The target is a putative excision nuclease from Mycobacteriales.

Target sequence: MTELKAEPRLHPVPAVMSRLGVGRSKVFELIESGELRSVKIGRRRLVSEASLIEFIEKADEAGRA

Starting binder: GLMSLEEMRRRLARIGTADSFPILEKAMAEVGLTEVDEEGFRVIKDVIYEFNAAPDLSDAEIDRRMLKKLKRSLRRYKARKANQ

Structure prediction before any mutation:
């Protein structure tokens, strides 16, 4: 069995916008609701890779109605 | 309902942007506002989010530009409310 470890990564908001295909306001709505986990480093908001993966997986599952 | 500066501080802290409150407080004082409604707080959040997402600027430059834009946006908000 191959064990894959996700490398810890933090993404700036523009990268999250591009990856999810949504605008800045929507990214911040997802952060406010807790659907995307984030941290601040200095003045910048960053979103964790794990949170992005989890969000995408949930969206895929919801779309398989 | 109207939201005081202290309520604004608590709301910003809940969404992890409490570090922007000193800039907001300064902007509101310079514009002459002590309270806003939900529309005004949305105006404030939109500016903060713009600069929390800004790449390629130092923290000091972000603070300076955020103050300038907060004042401009709040002046427009204040004028809108006076004309209702």
């Amino acid at each position: 069995m191959t064990e894959l470890k996700a490398e810890p990564r933090l993404h700036p908001v523009p990268a999250v916008m591009s990856r999810l295909g949504v605008g800045r306001s929507k990214v911040f709505e997802l952060i406010e609701s807790g659907e995307l986990r984030s941290v601040k480093i200095g003045r910048r908001r960053l979103v964790s890779e794990a949170s992005l993966i989890e969000f995408i997986e949930k969206a895929d599952e919801a779309g398989r109605a | 309902g109207l939201m005081s500066l202290e309520e604004m501080r608590r709301r910003l802290a809940r969404i992890g942007t409490a570090d922007s409150f000193p800039i907001l407080e300064k902007a509101m004082a310079e514009v002459g506002l002590t309270e806003v409604d939900e529309e005004g707080f949305r105006v404030i959040k939109d500016v903060i989010y713009e600069f929390n997402a800004a790449p390629d600027l130092s923290d000091a430059e972000i603070d300076r530009r955020m103050l300038k834009k907060l004042k401009r946006s709040l002046r427009r908000y204040k004028a809108r409310k006076a004309n209702q």

Every structure here is computed, and every outcome is a model's prediction about the interface, not a measurement.

Q: What happens with Ser20Glu, in the binder's second helix?

A: The mutant scores above the starting design and becomes the running best. Serine has no steady partner, whereas glutamate forms a salt bridge with target Lys40 and lies against Arg43. Binder Asp19 gives up its bridges to both, and Gly16 loses a backbone hydrogen bond, so position 20 may simply be the better place for an acid to meet this basic patch.

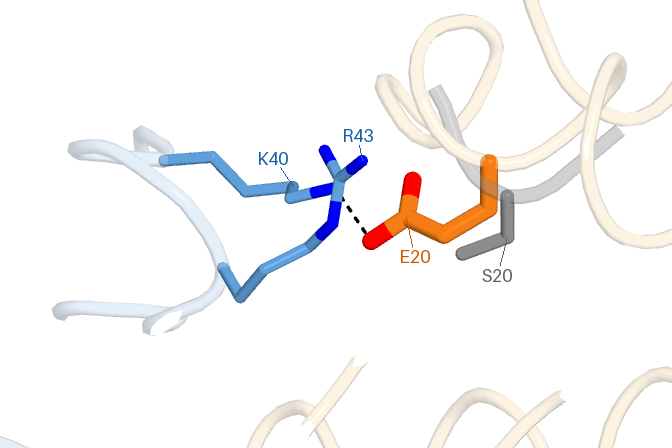
Ser20Glu beside target Lys40 and Arg43, with the old side chain gray, the new one orange and target residues blue. Each close-up shows one of several predicted models, with close polar atoms joined by dashes; the description keeps to bonds found in a majority of the models.

Q: How does Asp59Tyr, in the fourth helix, fare?

A: It scores below the running best. Aspartate rests against target Arg43 and pairs with Arg44. Tyrosine touches Gly42 and Arg43 but cannot form the salt bridge, and the added surface apparently does not repay the lost charge.

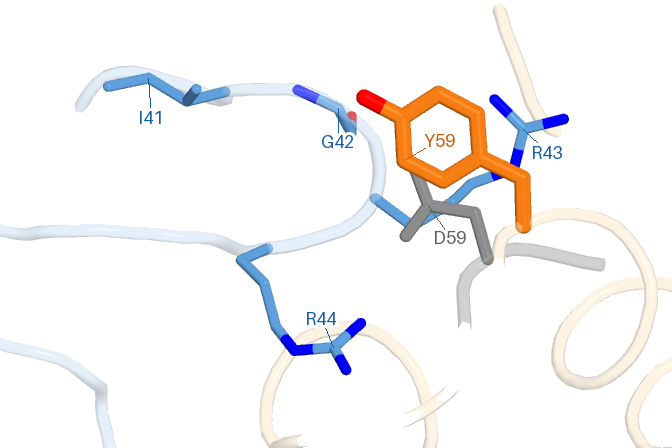
Asp59Tyr with target Ile41, Gly42, Arg43 and Arg44.

Q: What about Phe51Val, in the third helix?

A: This mutant scores far below the running best. Phenylalanine only grazes target Arg43, yet with valine the model cannot place the binder with confidence. So faint a contact does not explain the drop; perhaps the ring supports the binder's own fold.

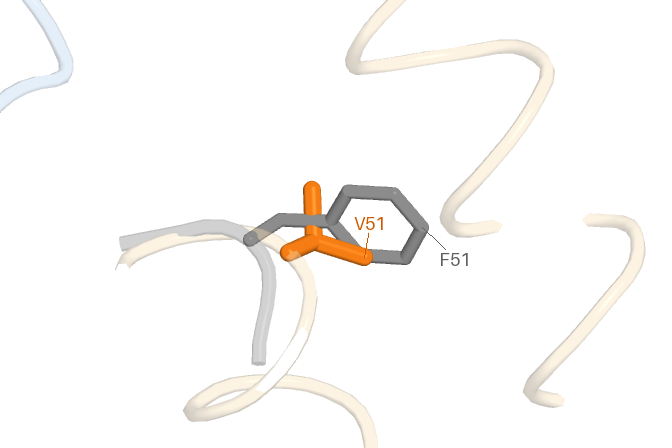
Phe51Val, with no target residue near enough to draw.

Q: Next door, what does Asn52Trp do?

A: The score falls below the running best. Asparagine sits against target Phe28 and hydrogen-bonds to the backbones of Arg43 and Arg45. Tryptophan touches Phe28, Ile31 and Arg45 but makes neither bond, and binder Glu50 leaves target Arg24. Despite new contacts from binder Gly16 and Asp59, bulk seems a poor exchange for hydrogen bonds here.

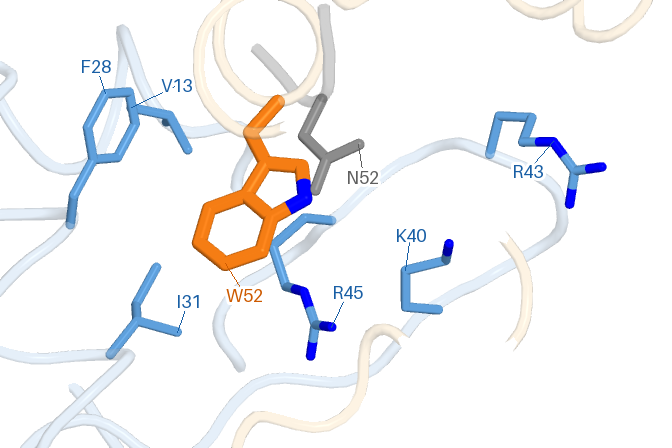
Asn52Trp among target Val13, Phe28, Ile31, Lys40, Arg43 and Arg45.

Q: What if the charge at position 20 is reversed, with Glu20Lys?

A: The result scores far below the running best, and the predicted placement becomes unreliable. Glutamate pairs with target Lys40 and touches Arg43; lysine would likely repel both. Negative, neutral and positive side chains rank in that order here, as the basic surroundings would suggest.

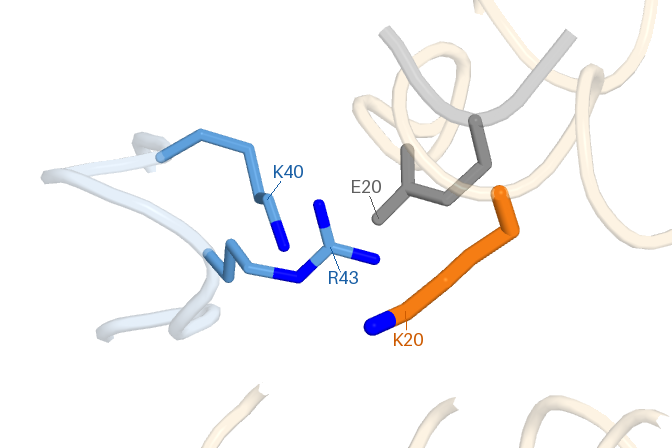
Glu20Lys with target Lys40 and Arg43.

Q: How does Glu50Asp, in the third helix, compare?

A: It scores below the running best. Glutamate packs against target Arg24, while the shorter aspartate forms a salt bridge with it, and binder Asp59 gains a contact with target Gly42. These changes do not account for the decline, though aspartate's weaker preference for helices might.

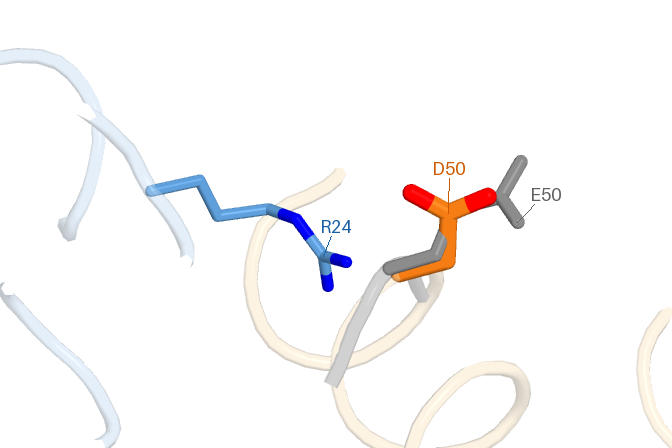
Glu50Asp next to target Arg24.

Q: And Ile15Glu, in the first helix?

A: This one comes in below the running best. Isoleucine leans on target Glu32, and its backbone hydrogen-bonds to Arg45. Glutamate loses that bond and brings a negative charge up against Glu32. Repulsion probably outweighs the contacts gained by binder Gly16, Ala54 and Asp59.

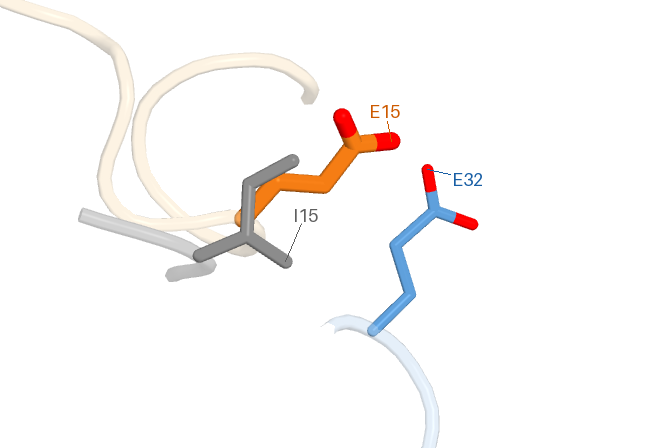
Ile15Glu next to target Glu32.

Q: What comes of Ala54Gly, in the loop after the third helix?

A: The mutant scores about level with the running best and is not kept. Either residue only brushes target Arg44, so the methyl group appears to contribute little.

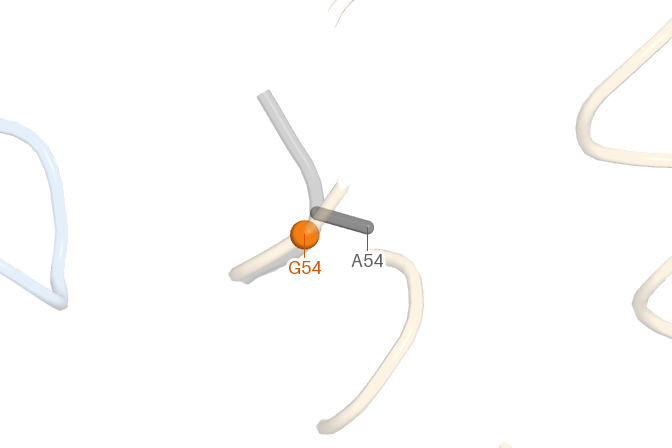
Ala54Gly, with no target residue within drawing range.

Q: Back at position 52, what does Asn52Gln do?

A: It scores far above the running best and takes its place. Glutamine keeps the contact with target Phe28 and the backbone-to-backbone hydrogen bond with Arg45. It drops the bond to Arg43, but packs against Lys40 and Arg45 and makes a further hydrogen bond to Arg45.

Around it, binder Gly16 and Thr17 gain hydrogen bonds to target Arg45, and binder Asp19 gains one to Arg43, although Glu20 stops touching that arginine. The extra methylene plausibly gives the amide a better reach, without the bulk of tryptophan.

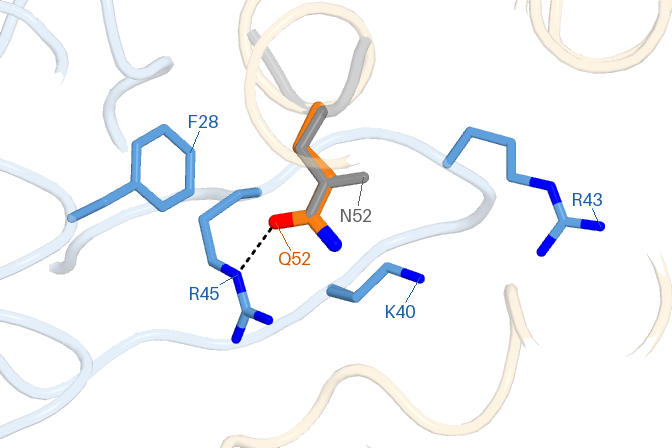
Asn52Gln among target Phe28, Lys40, Arg43 and Arg45.

Q: What is the effect of Ile62Phe, in the fourth helix?

A: The score drops below the running best. Both side chains lie against target Arg43. However, binder Asp19 trades its backbone bond to Arg43 for a salt bridge with Lys40, and binder Pro55 loses touch with target Pro14. The larger ring may shift how the binder sits.

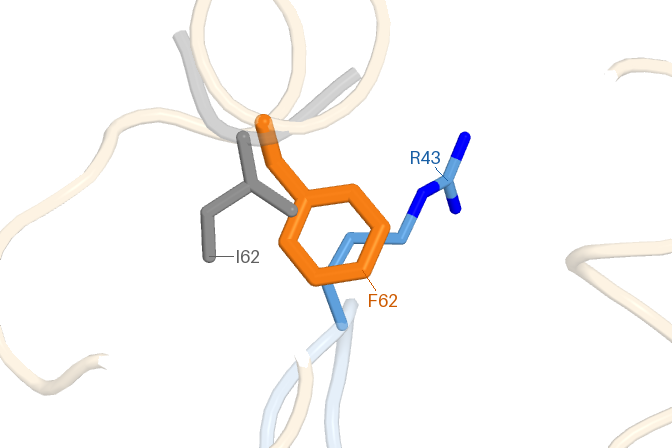
Ile62Phe against target Arg43.

Q: What about Pro55Glu, in the loop between the third and fourth helices?

A: This mutant scores above the running best and is carried forward. Proline touches target Pro12 and Pro14, while glutamate touches only Pro14 and forms no salt bridge. The contacts do not explain the gain; the loop may benefit from losing proline's backbone constraint.

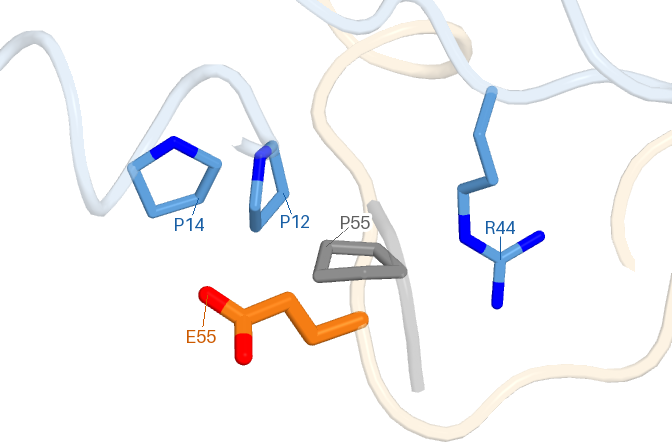
Pro55Glu near target Pro12, Pro14 and Arg44.

Q: How does Thr17Asn, in the second helix, fare?

A: It scores much the same as the running best, so threonine stays. Both small polar residues hydrogen-bond to target Arg45. Binder Ile15 loses its backbone bond to that arginine, at no evident cost.

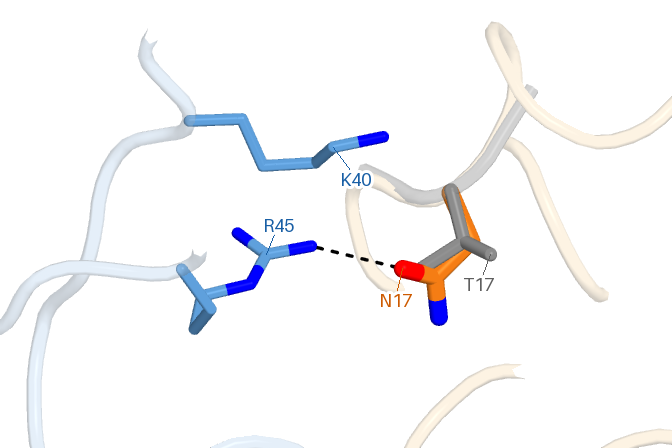
Thr17Asn near target Lys40 and Arg45.

Q: What follows from Leu33Val, in a binder loop?

A: The score is essentially unchanged, and the substitution is set aside. Neither residue has a lasting contact with the target, which fits the lack of effect.

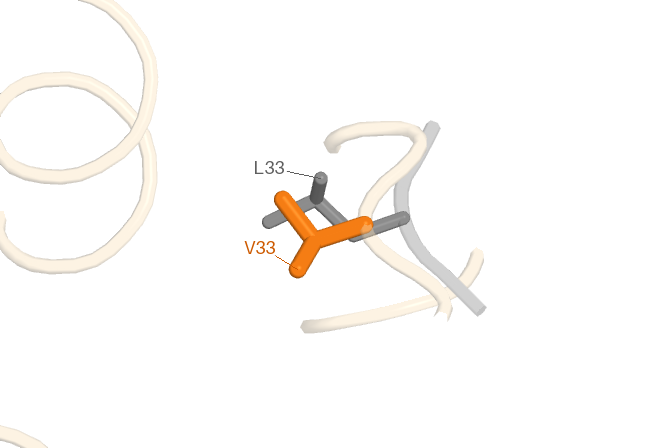
Leu33Val, with no target residue close enough to show.

Q: And Ala53Gln, in the third helix?

A: The mutant lands far below the running best. Alanine fits against target Val13 and Arg24, and glutamine touches Pro14 as well. But binder Glu55 loses target Pro14, and binder Asp19 loses its backbone bond to Arg43. The space probably suits a methyl group, with a longer side chain pushing the neighbors out of position.

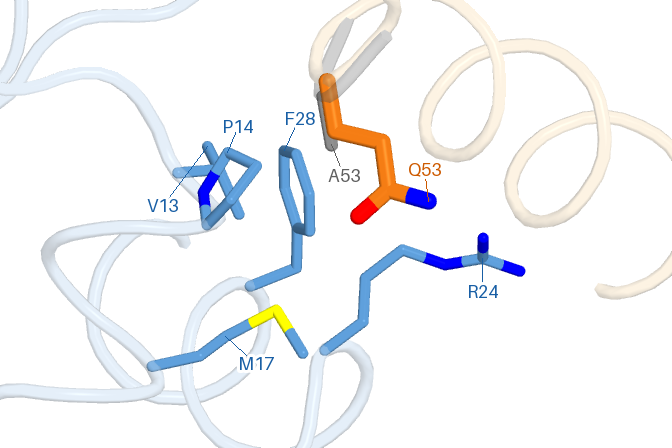
Ala53Gln among target Val13, Pro14, Met17, Arg24 and Phe28.

Q: Returning to position 55, what does Glu55Ile do?

A: It scores about even with the running best, and glutamate remains. Glutamate rests on target Pro14, whereas isoleucine only skims Pro14 and Arg44. That such different residues do equally well suggests the earlier gain comes from removing proline more than from adding charge.

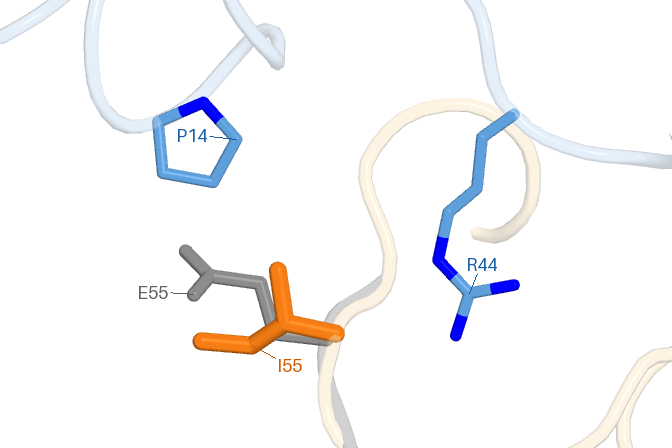
Glu55Ile near target Pro14 and Arg44.

Q: What happens with Tyr49Ile, in the third helix?

A: The score sinks far below the running best. Tyrosine packs against target Phe28 and Glu32 and hydrogen-bonds to Glu32. Isoleucine retains only the Phe28 contact, and binder Thr17 loses its bond to target Arg45. The ring and its hydroxyl likely both help, though this mutant cannot separate their roles.

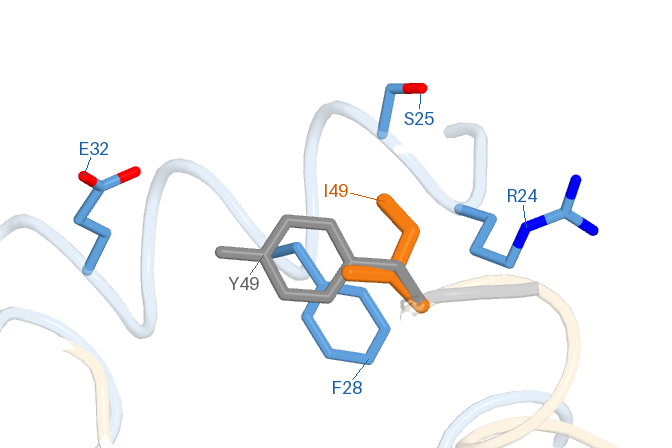
Tyr49Ile with target Arg24, Ser25, Phe28 and Glu32.

The best design overall carries Ser20Glu, Asn52Gln and Pro55Glu. It scores far above the starting binder, and its interface is predicted with confidence.

Final binder: GLMSLEEMRRRLARIGTADEFPILEKAMAEVGLTEVDEEGFRVIKDVIYEFQAAEDLSDAEIDRRMLKKLKRSLRRYKARKANQ

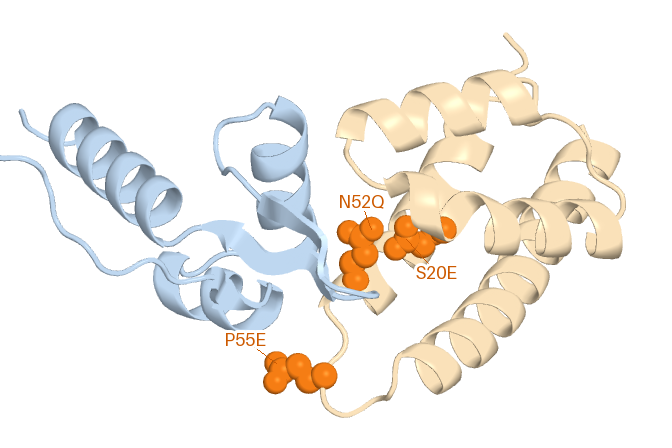
The final complex, with the target pale blue, the binder pale orange and the side chains that differ from the start as orange spheres.

For this target, the predictions favor acids facing its basic stretch: binder Glu20 with target Lys40, and Asp59 with Arg44. Binder Asp63 also pairs with target Arg43, and Lys45 with target Glu32, though neither is varied here. At the center, they favor glutamine at binder position 52, touching target Phe28 and hydrogen-bonding to Arg45, and tyrosine at 49, spanning Phe28 and Glu32. Around these, they prefer a small alanine at 53, isoleucine at 15 and 62, glutamate at 50, and phenylalanine at 51 despite its faint contact. Binder positions 17, 33 and 54 tolerate the modest changes tried, and 55 accepts glutamate or isoleucine over proline.

The predictions disfavor a positive charge at binder position 20, a negative one at 15, an aromatic ring at 52, 59 or 62, and a long side chain at 53. Touching more of this target is no sure gain when it costs a hydrogen bond or a salt bridge.